Target, a PhoH-like protein from Bacillota: MQTIVIEFDSLDQMTQIFGPFDSNIKLIEKTLPVTITGQGDRVKVTGEEGAAQKAAQVLETLKKMRDNHEIVNENVVSQAIDLVDDGAADEAVMVMKDVITLTNKGKPVKCKTIGQRNYINAIKDHAVTICIGPAGTGKTYLAIAMAVDALKREEISRIILTRPAVEAGEHLGFLPGDLQSKVDPYLRPLYDALFEMLGEESFNRNLERGIIEVAPLAYMRGRTLNNSFVILDEAQNASLEQMFMVLTRLGEGSKIIVTGDVTQVDLMDRASGLERSAMILKDVDGIAISRLSNRDVVRHKLVRDIIKAFENYREKEDIKQRRKTDDTEHRRRSSHSRRIGLQKNHS

Starting minibinder: MSEEEKFAVWNKHLEEIEEIAKKYGLSRMEHNLFMFYFVNLQKVKGVTLEQLDALSRGEDNEEVERLIREALEEAVEEILRYKRRR

A model of the two together, with the target as the first chain:
């Protein structure tokens, strides 16, 4: 057991960090097995040495956030815990403050995890970055933000957003509307991100002038892409040959960002060109491989609360069922039920 | 073979797409959708990247050219259907 004392500048600072009804402190205590008590302008953290040290680092991070006039809410606390767990305690404030660009409405686009920050730094430092990560990690959104920032700074003259053809799994035939139902939703997130960052008028003007291009991957053949920020999205759907093709289109003053998710493979039976390309290119100077994980998935607080509520309900039902089984003398086993609200399918 | 000859089919496709976009007054977003419709229809009809490369090298293949023309015609129908729904 270890006790670590942290001094705050004032009781007001402590209150802001503790949150309403000490909710922020309770979140830390729940996530890290520690006891946190306030005593004047001091806070005592008591727990096993590793846990106490991590909790102290979280509190120091939140103190630094308040020193920089950042709001400390449960999302910020959760992010700080994740960053400390990742060994990034020293960099946590920088990660949480680092602004990539402003949206059309003036809202800052920021990295929210160390993985995201490492990804952004890889883009800054390399001509080619391959980012592999699950949905919701911001891999494409952040790439678009970087591209828009580079365009605004006149570091490039053009943004090229490209994707492979949609998945070729089940053949549905060519009934009216089948193609639209697959292709239209495929492109909408790209347009939504660009609209958010540029606004409707600027987005439409840049698209009409060819400053922003959205095109199928196949139409990159034979081009040299100069002074461009090129984003190949949905790269899990690209073959190794297609990956080689687009990466060799790299011209002067350009960057290529490849984003994809290895858990969403539309190609049958074979390892995706994305994963194979990452293995082939991992040691090439000028190319970075960046991997994001479920730890980099950022969700709205309400969505997290909804997920938690459904999980708690199912946990209570499982405990209730186990107690009934124990009372009936025949204990066979309890089964882990899938969450009703999110319905996880077996893989 | 020169770079221009290697990609002659791809350049021809881009020119045809541009002419069709102009003919039907497609917005840039509609133009982009049309390009994706065309590429997806080629894929569904079984036109491979290697077959397109072969056409660019000057290797005639009437069946592949027929499938590409069918994909283009069907893509036009799809984008016009999209416009009518808007």
């Amino acid at each position: 057991m270890q006790t670590i004392v942290i001094e705050f500048d004032s009781l007001d600072q402590m209150t802001q960090i503790f949150g309403p009804f000490d909710s922020n402190i309770k979140l830390i205590e729940k996530t890290l097995p520690v006891t946190i008590t306030g005593q004047g302008d001091r806070v005592k953290v008591t727990g096993e040495e590793g846990a106490a040290q991590k909790a102290a680092q979280v509190l120091e991070t939140l103190k630094k956030m308040r020193d920089n006039h950042e709001i400390v809410n449960e999302n910020v606390v959760s992010q700080a815990i994740d960053l400390v767990d990742d060994g990034a305690a020293d960099e946590a404030v920088m990660v949480m403050k680092d602004v990539i660009t402003l949206t059309n409405k003036g809202k800052p686009v920021k990295c929210k995890t160390i993985g995201q920050r490492n990804y952004i730094n890889a883009i800054k430092d390399h001509a080619v970055t391959i980012c592999i990560g699950p949905a919701g990690t911001g891999k494409t959104y952040l790439a678009i933000a970087m591209a828009v920032d580079a365009l605004k700074r006149e570091e490039i003259s053009r943004i090229i957003l490209t994707r492979p053809a949609v998945e070729a799994g089940e053949h549905l035939g060519f009934l009216p509307g089948d193609l639209q139902s697959k292709v239209d939703p495929y492109l909408r997130p790209l347009y939504d991100a660009l609209f958010e960052m540029l606004g409707e008028e600027s987005f439409n003007r840049n698209l009409e002038r060819g400053i922003i291009e959205v095109a199928p991957l196949a139409y990159m053949r034979g081009r040299t892409l100069n002074n461009s920020f090129v984003i190949l999205d949905e790269a899990q759907n690209a073959s190794l040959e297609q990956m080689f093709m687009v990466l060799t289109r790299l011209g002067e003053g350009s960057k290529i960002i490849v984003t994809g998710d290895v858990t969403q493979v539309d190609l049958m039976d074979r390892a995706s060109g994305l994963e194979r390309s990452a293995m082939i290119l991992k040691d090439v100077d000028g190319i970075a491989i960046s991997r994001l994980s479920n730890r980099d998935v950022v969700r709205h607080k309400l969505v997290r609360d909804i997920i938690k509520a459904f999980e708690n309900y199912r946990e209570k039902e499982d405990i209730k069922q186990r107690r009934k089984t124990d009372d009936t003398e025949h204990r066979r086993r309890s089964s882990h039920s899938r969450r009703i609200g999110l319905q996880k399918n077996h893989s | 073979m020169s770079e221009e000859e290697k990609f002659a089919v791809w350049n021809k496709h881009l020119e045809e797409i541009e002419e069709i976009a102009k003919k039907y007054g497609l917005s840039r977003m509609e133009h982009n959708l049309f390009m994706f419709y065309f590429v997806n229809l080629q894929k569904v009809k079984g036109v491979t990247l290697e077959q397109l490369d072969a056409l660019s090298r000057g290797e005639d293949n009437e069946e592949v050219e027929r499938l590409i023309r069918e994909a283009l015609e069907e893509a036009v129908e799809e984008i016009l259907r999209y416009k009518r729904r808007r």

All structures and effects on binding described here were computed, and none has been tested by experiment.

## Variant 1: Phe7Tyr

Phe7, in the binder's first helix, lay against target Arg221 and Gly222. The predicted verdict on Phe7Tyr was a gain over the starting design, and it became the baseline. Tyrosine kept both contacts. Its hydroxyl may have suited this polar loop, although no new hydrogen bond was evident.

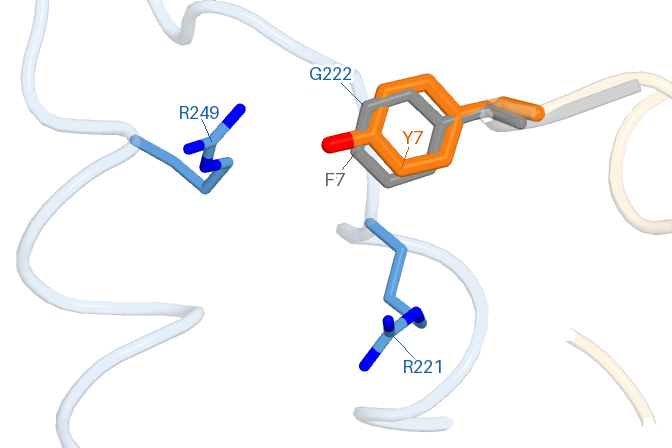
Phe7Tyr, with the old side chain in gray, the new one in orange, and target Arg221, Gly222 and Arg249 in blue. Dashes in these pictures mark polar contacts in a single prediction; the text goes by what most predictions agree on, which may be fewer bonds.

## Variant 2: Leu41Phe + Asp53Trp

Binder Leu41 in helix 2 touched target Leu179, and Asp53 in helix 3 formed a salt bridge with target Arg221. With both mutations in place, predicted binding fell, and the baseline stood. Phe41 retained Leu179, while Trp53 met target Arg221 and Glu241 and hydrogen-bonded to the Ala218 backbone. The lost charge pair or the added bulk at either site could have been responsible.

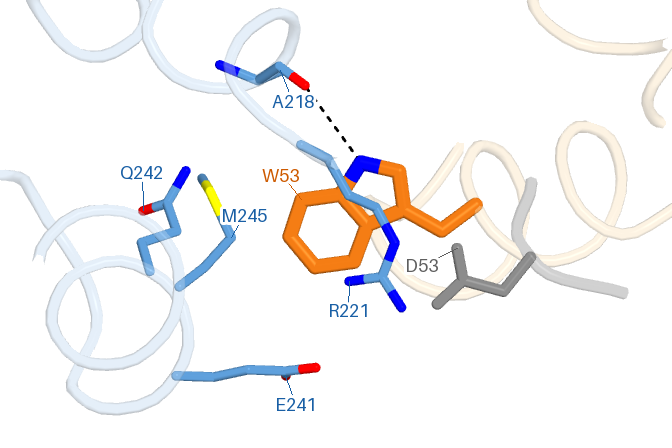
Asp53Trp with target Ala218, Arg221 and Glu241.

## Variant 3: Phe38Tyr + Val39Ile

In binder helix 2, Phe38 grazed target Tyr219, and Val39 rested on Pro216 and Tyr219. Computed binding for Phe38Tyr + Val39Ile was weaker than for the baseline, and the pair was dropped. Tyr38 stayed peripheral, while Ile39 additionally reached target Ala165. The contacts did not explain the loss.

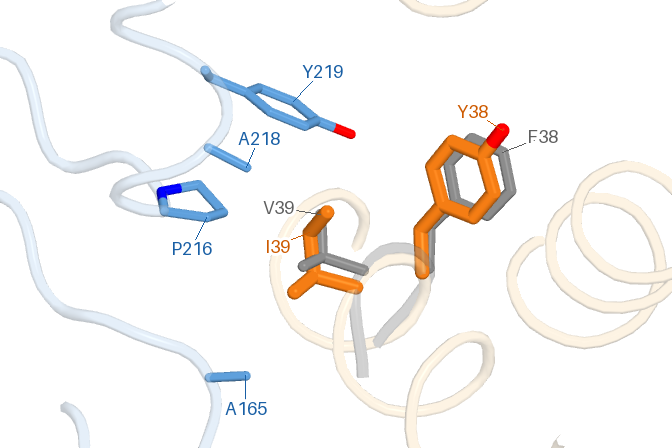
Phe38Tyr + Val39Ile with target Ala165, Pro216 and Tyr219.

## Variant 4: Leu41Ile

Leu41 leaned on Leu179 in a target helix. Carrying Leu41Ile, the binder was expected to bind much like the baseline, which was retained. Isoleucine made the same contact, suggesting that either aliphatic shape could cover this hydrophobic spot.

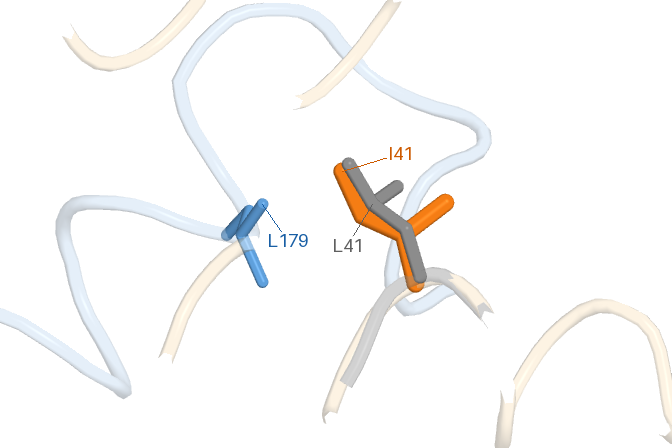
Leu41Ile beside target Leu179.

## Variant 5: Ser27Asn

Ser27, in a binder loop, only brushed target Glu208. With Ser27Asn applied, modeled binding was roughly maintained, and the baseline did not change. Asparagine was equally marginal, which probably explained the indifference, although binder Met29 picked up target Leu207.

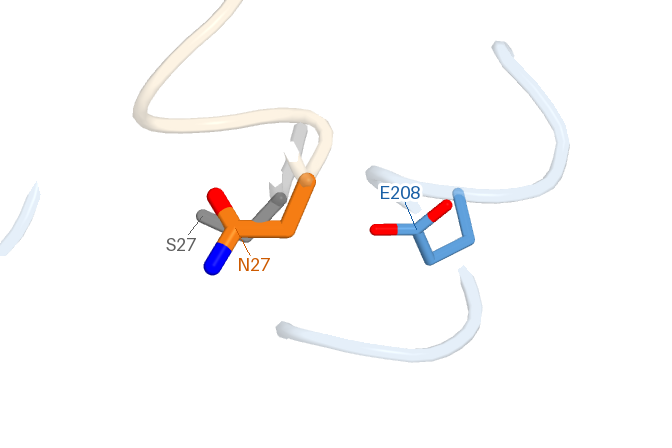
Ser27Asn near target Glu208.

## Variant 6: Val44Ala + Leu49Asn

Binder Val44 in helix 2 contacted target Leu172, and Leu49 in helix 3 contacted target Gln242. Val44Ala + Leu49Asn registered a predicted gain and entered the baseline. Ala44 met target Phe174 instead, Asn49 only skimmed Arg221, Glu241 and Gln242, and binder Asp53 lost its salt bridge. Removing a hydrophobic side chain from polar surroundings may have helped, but neither mutation was tested alone.

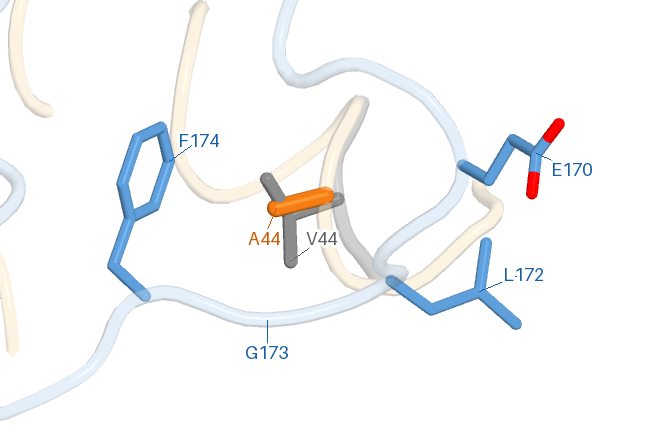
Val44Ala with target Leu172, Gly173 and Phe174.

## Variant 7: Tyr7Thr

The ring of binder Tyr7 covered target Arg221 and Gly222. With Tyr7Thr in place, predicted binding fell sharply, so tyrosine stayed. Threonine kept only a glancing contact with Gly222, and binder Val39 lost target Ala218. The short side chain apparently could not replace a flat aromatic face against this loop.

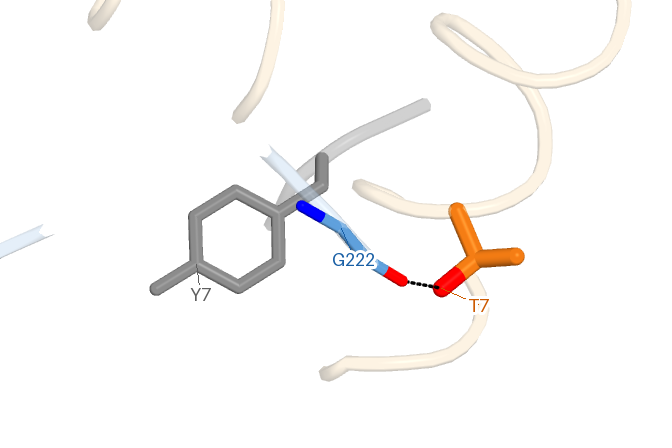
Tyr7Thr near target Gly222, with the old binder superimposed on the new pose.

## Variant 8: Met29Lys

Met29, early in binder helix 2, sat against target Tyr191. Computed affinity for Met29Lys was below that of the baseline, and methionine was kept. Lysine touched target Leu207 instead of Tyr191, and contacts gained elsewhere did not compensate. A charged group was probably a poor match for this largely hydrophobic patch.

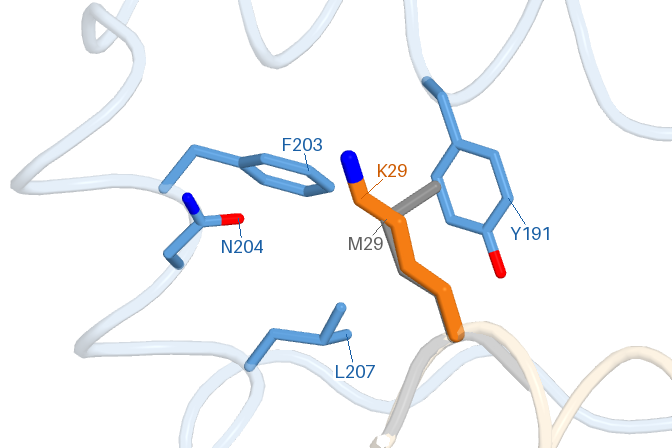
Met29Lys with target Tyr191, Phe203 and Leu207.

## Variant 9: Ile17Leu + Asn49Glu + Glu78Asn

Binder Ile17 in helix 1 touched target Tyr219, and Asn49 lay at the fringe of target Arg221, Glu241 and Gln242. Glu78 in binder helix 4 contacted target Leu179 and hydrogen-bonded to Gln180. Carrying all three mutations, the binder was predicted to bind better and became the baseline.

Glu49 formed a salt bridge with Arg221 and a hydrogen bond with Gln242, and binder Glu3 paired with target Arg249. Leu17 kept Tyr219, while Asn78 kept Leu179 and a backbone hydrogen bond to Gln180. Glutamate's reach and charge at position 49 offered a plausible explanation, though the three effects could not be separated.

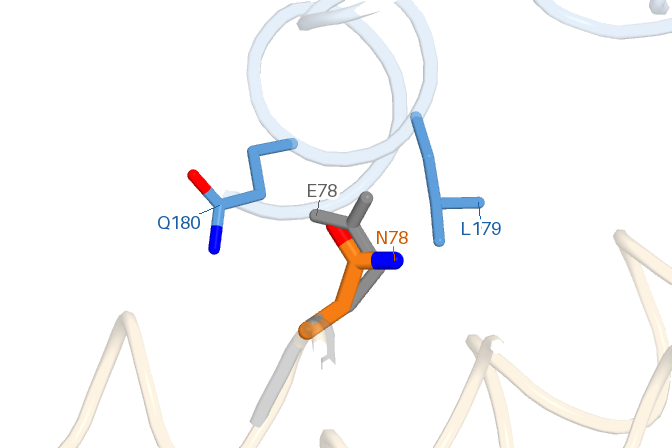
Glu78Asn with target Leu179 and Gln180.

## Variant 10: Met35Trp + Val39Phe + Lys43Val

Along binder helix 2, Met35 and Val39 covered the target surface around Pro216 and Tyr219, and Lys43 formed a salt bridge with target Glu167. With these mutations applied, modeled binding was reduced, and none was adopted. Both aromatics preserved the old contacts, and Phe39 and Val43 reached target Ala165. However, the Glu167 and Arg249 salt bridges disappeared, and binder Leu17 lost Tyr219. Lost charge pairing, crowding or both may have outweighed the extra packing.

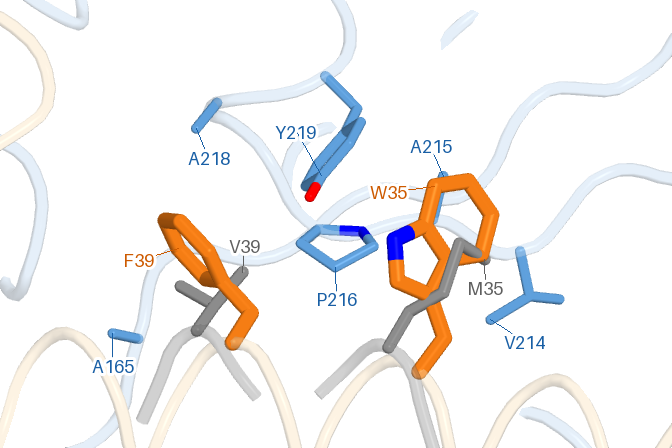
Met35Trp + Val39Phe with target Ala165, Ala215, Pro216 and Tyr219.

## Variant 11: Tyr7Trp

Binder Tyr7 still rested on target Arg221 and Gly222. The computed verdict on Tyr7Trp was a large loss, leaving the baseline unchanged. Tryptophan touched the same two residues, so the contacts alone gave no explanation. Taken with phenylalanine and threonine, the result suggested a site sized for a single ring.

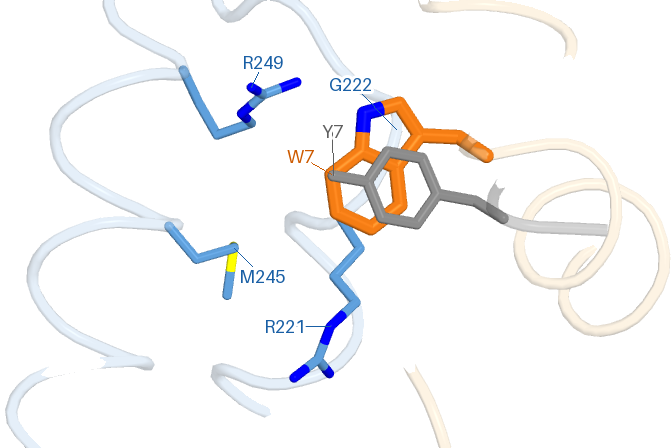
Tyr7Trp with target Arg221, Gly222, Met245 and Arg249.

## Variant 12: Trp10Leu + Met29His + Asn78Ser

Trp10 in binder helix 1 spanned target Ala218, Tyr219 and Arg221. Met29 touched target Tyr191 and Leu207, and Asn78 met target Leu179 and Gln180. With the three mutations in place, predicted binding declined, and they were set aside. The new residues lost Ala218, Leu207 and Leu179, respectively, although His29 hydrogen-bonded to Tyr191. Thinner packing at any of these sites could have caused the decline.

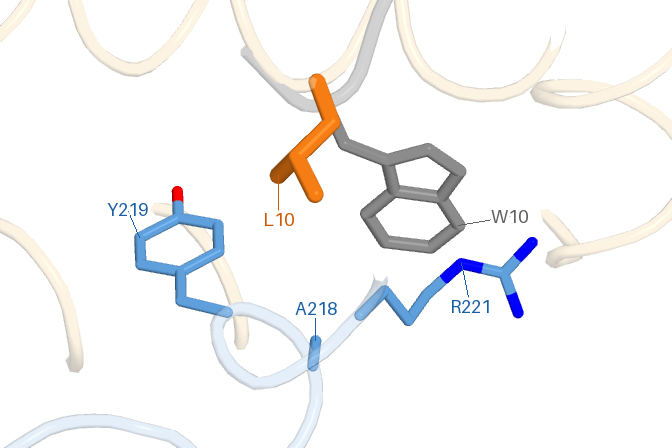
Trp10Leu with target Ala218, Tyr219 and Arg221.

## Variant 13: His13Trp

His13 in binder helix 1 made only faint contact with target Tyr219. Expected binding strength for His13Trp was lower than for the baseline, so histidine remained. Tryptophan found no stable partner on the target, but losing so slight a contact hardly accounted for the result.

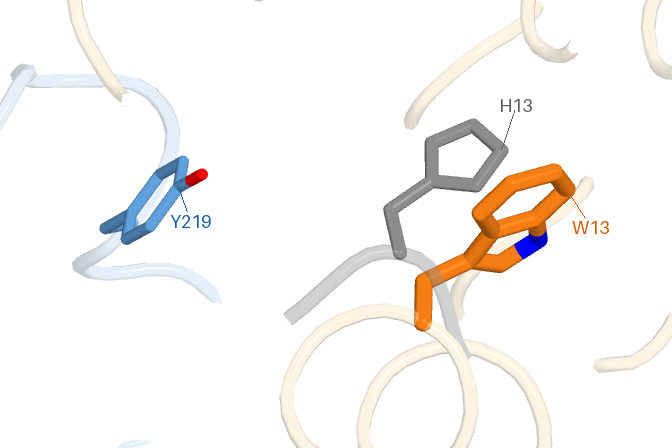
His13Trp near target Tyr219.

## Variant 14: Phe36Leu

Phe36, midway along binder helix 2, nestled among target Arg163, Tyr186, Leu187, Ala215 and Pro216. Carrying Phe36Leu, the binder was predicted to bind less well than the baseline, which was kept. Leucine gained target Val183 but lost Arg163 and Ala215, probably because it filled the pocket less completely than the ring.

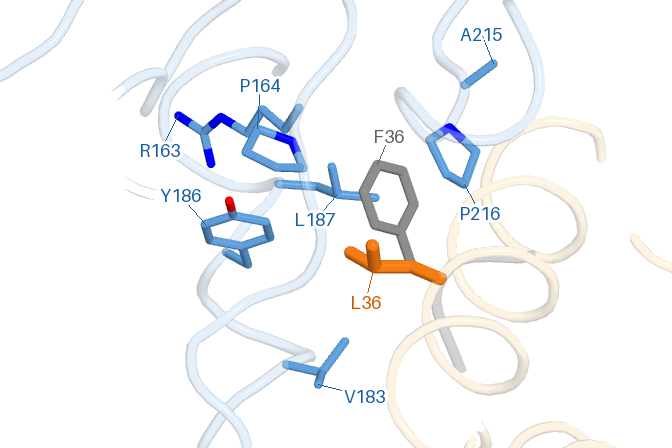
Phe36Leu with target Arg163, Val183, Tyr186, Leu187, Ala215 and Pro216.

## The final design and the target's preferences

Variant 9 was the best overall, with predicted binding far stronger than at the start. Relative to the starting sequence, it carried Phe7Tyr + Ile17Leu + Val44Ala + Leu49Glu + Glu78Asn.

Final sequence: MSEEEKYAVWNKHLEELEEIAKKYGLSRMEHNLFMFYFVNLQKAKGVTEEQLDALSRGEDNEEVERLIREALEEAVENILRYKRRR

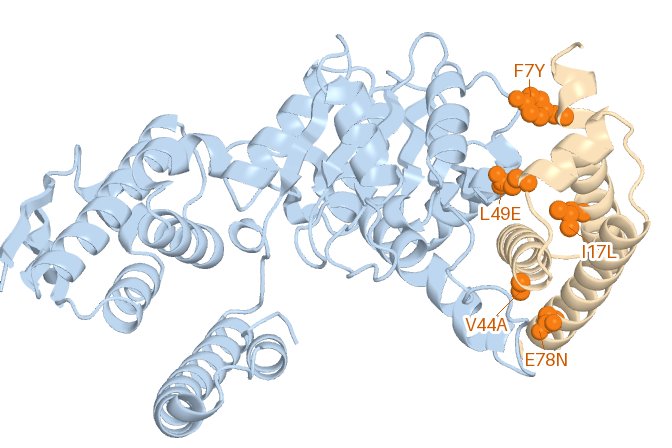
The final complex, with the target in pale blue, the binder in pale orange, and side chains that differ from the start as orange spheres.

The predictions favored a single aromatic ring at binder position 7, preferably tyrosine, against target Arg221 and Gly222. They also favored phenylalanine at 36 in the pocket by target Leu187 and Pro216, and methionine at 29 against target Tyr191. Leucine and isoleucine served about equally at 41, as did serine and asparagine at 27.

Combined mutations gave less direct support for binder Trp10, Met35 and Val39 around target Tyr219, and for a small residue at 44. The same held for complementary charges, with binder Lys43 facing target Glu167 and binder Glu49 facing target Arg221.

The changes to avoid, by these predictions, were above all threonine or tryptophan at 7, followed by lysine at 29, leucine at 36 and tryptophan at 13. Bulk alone was no advantage, as every variant that introduced a tryptophan lost predicted binding.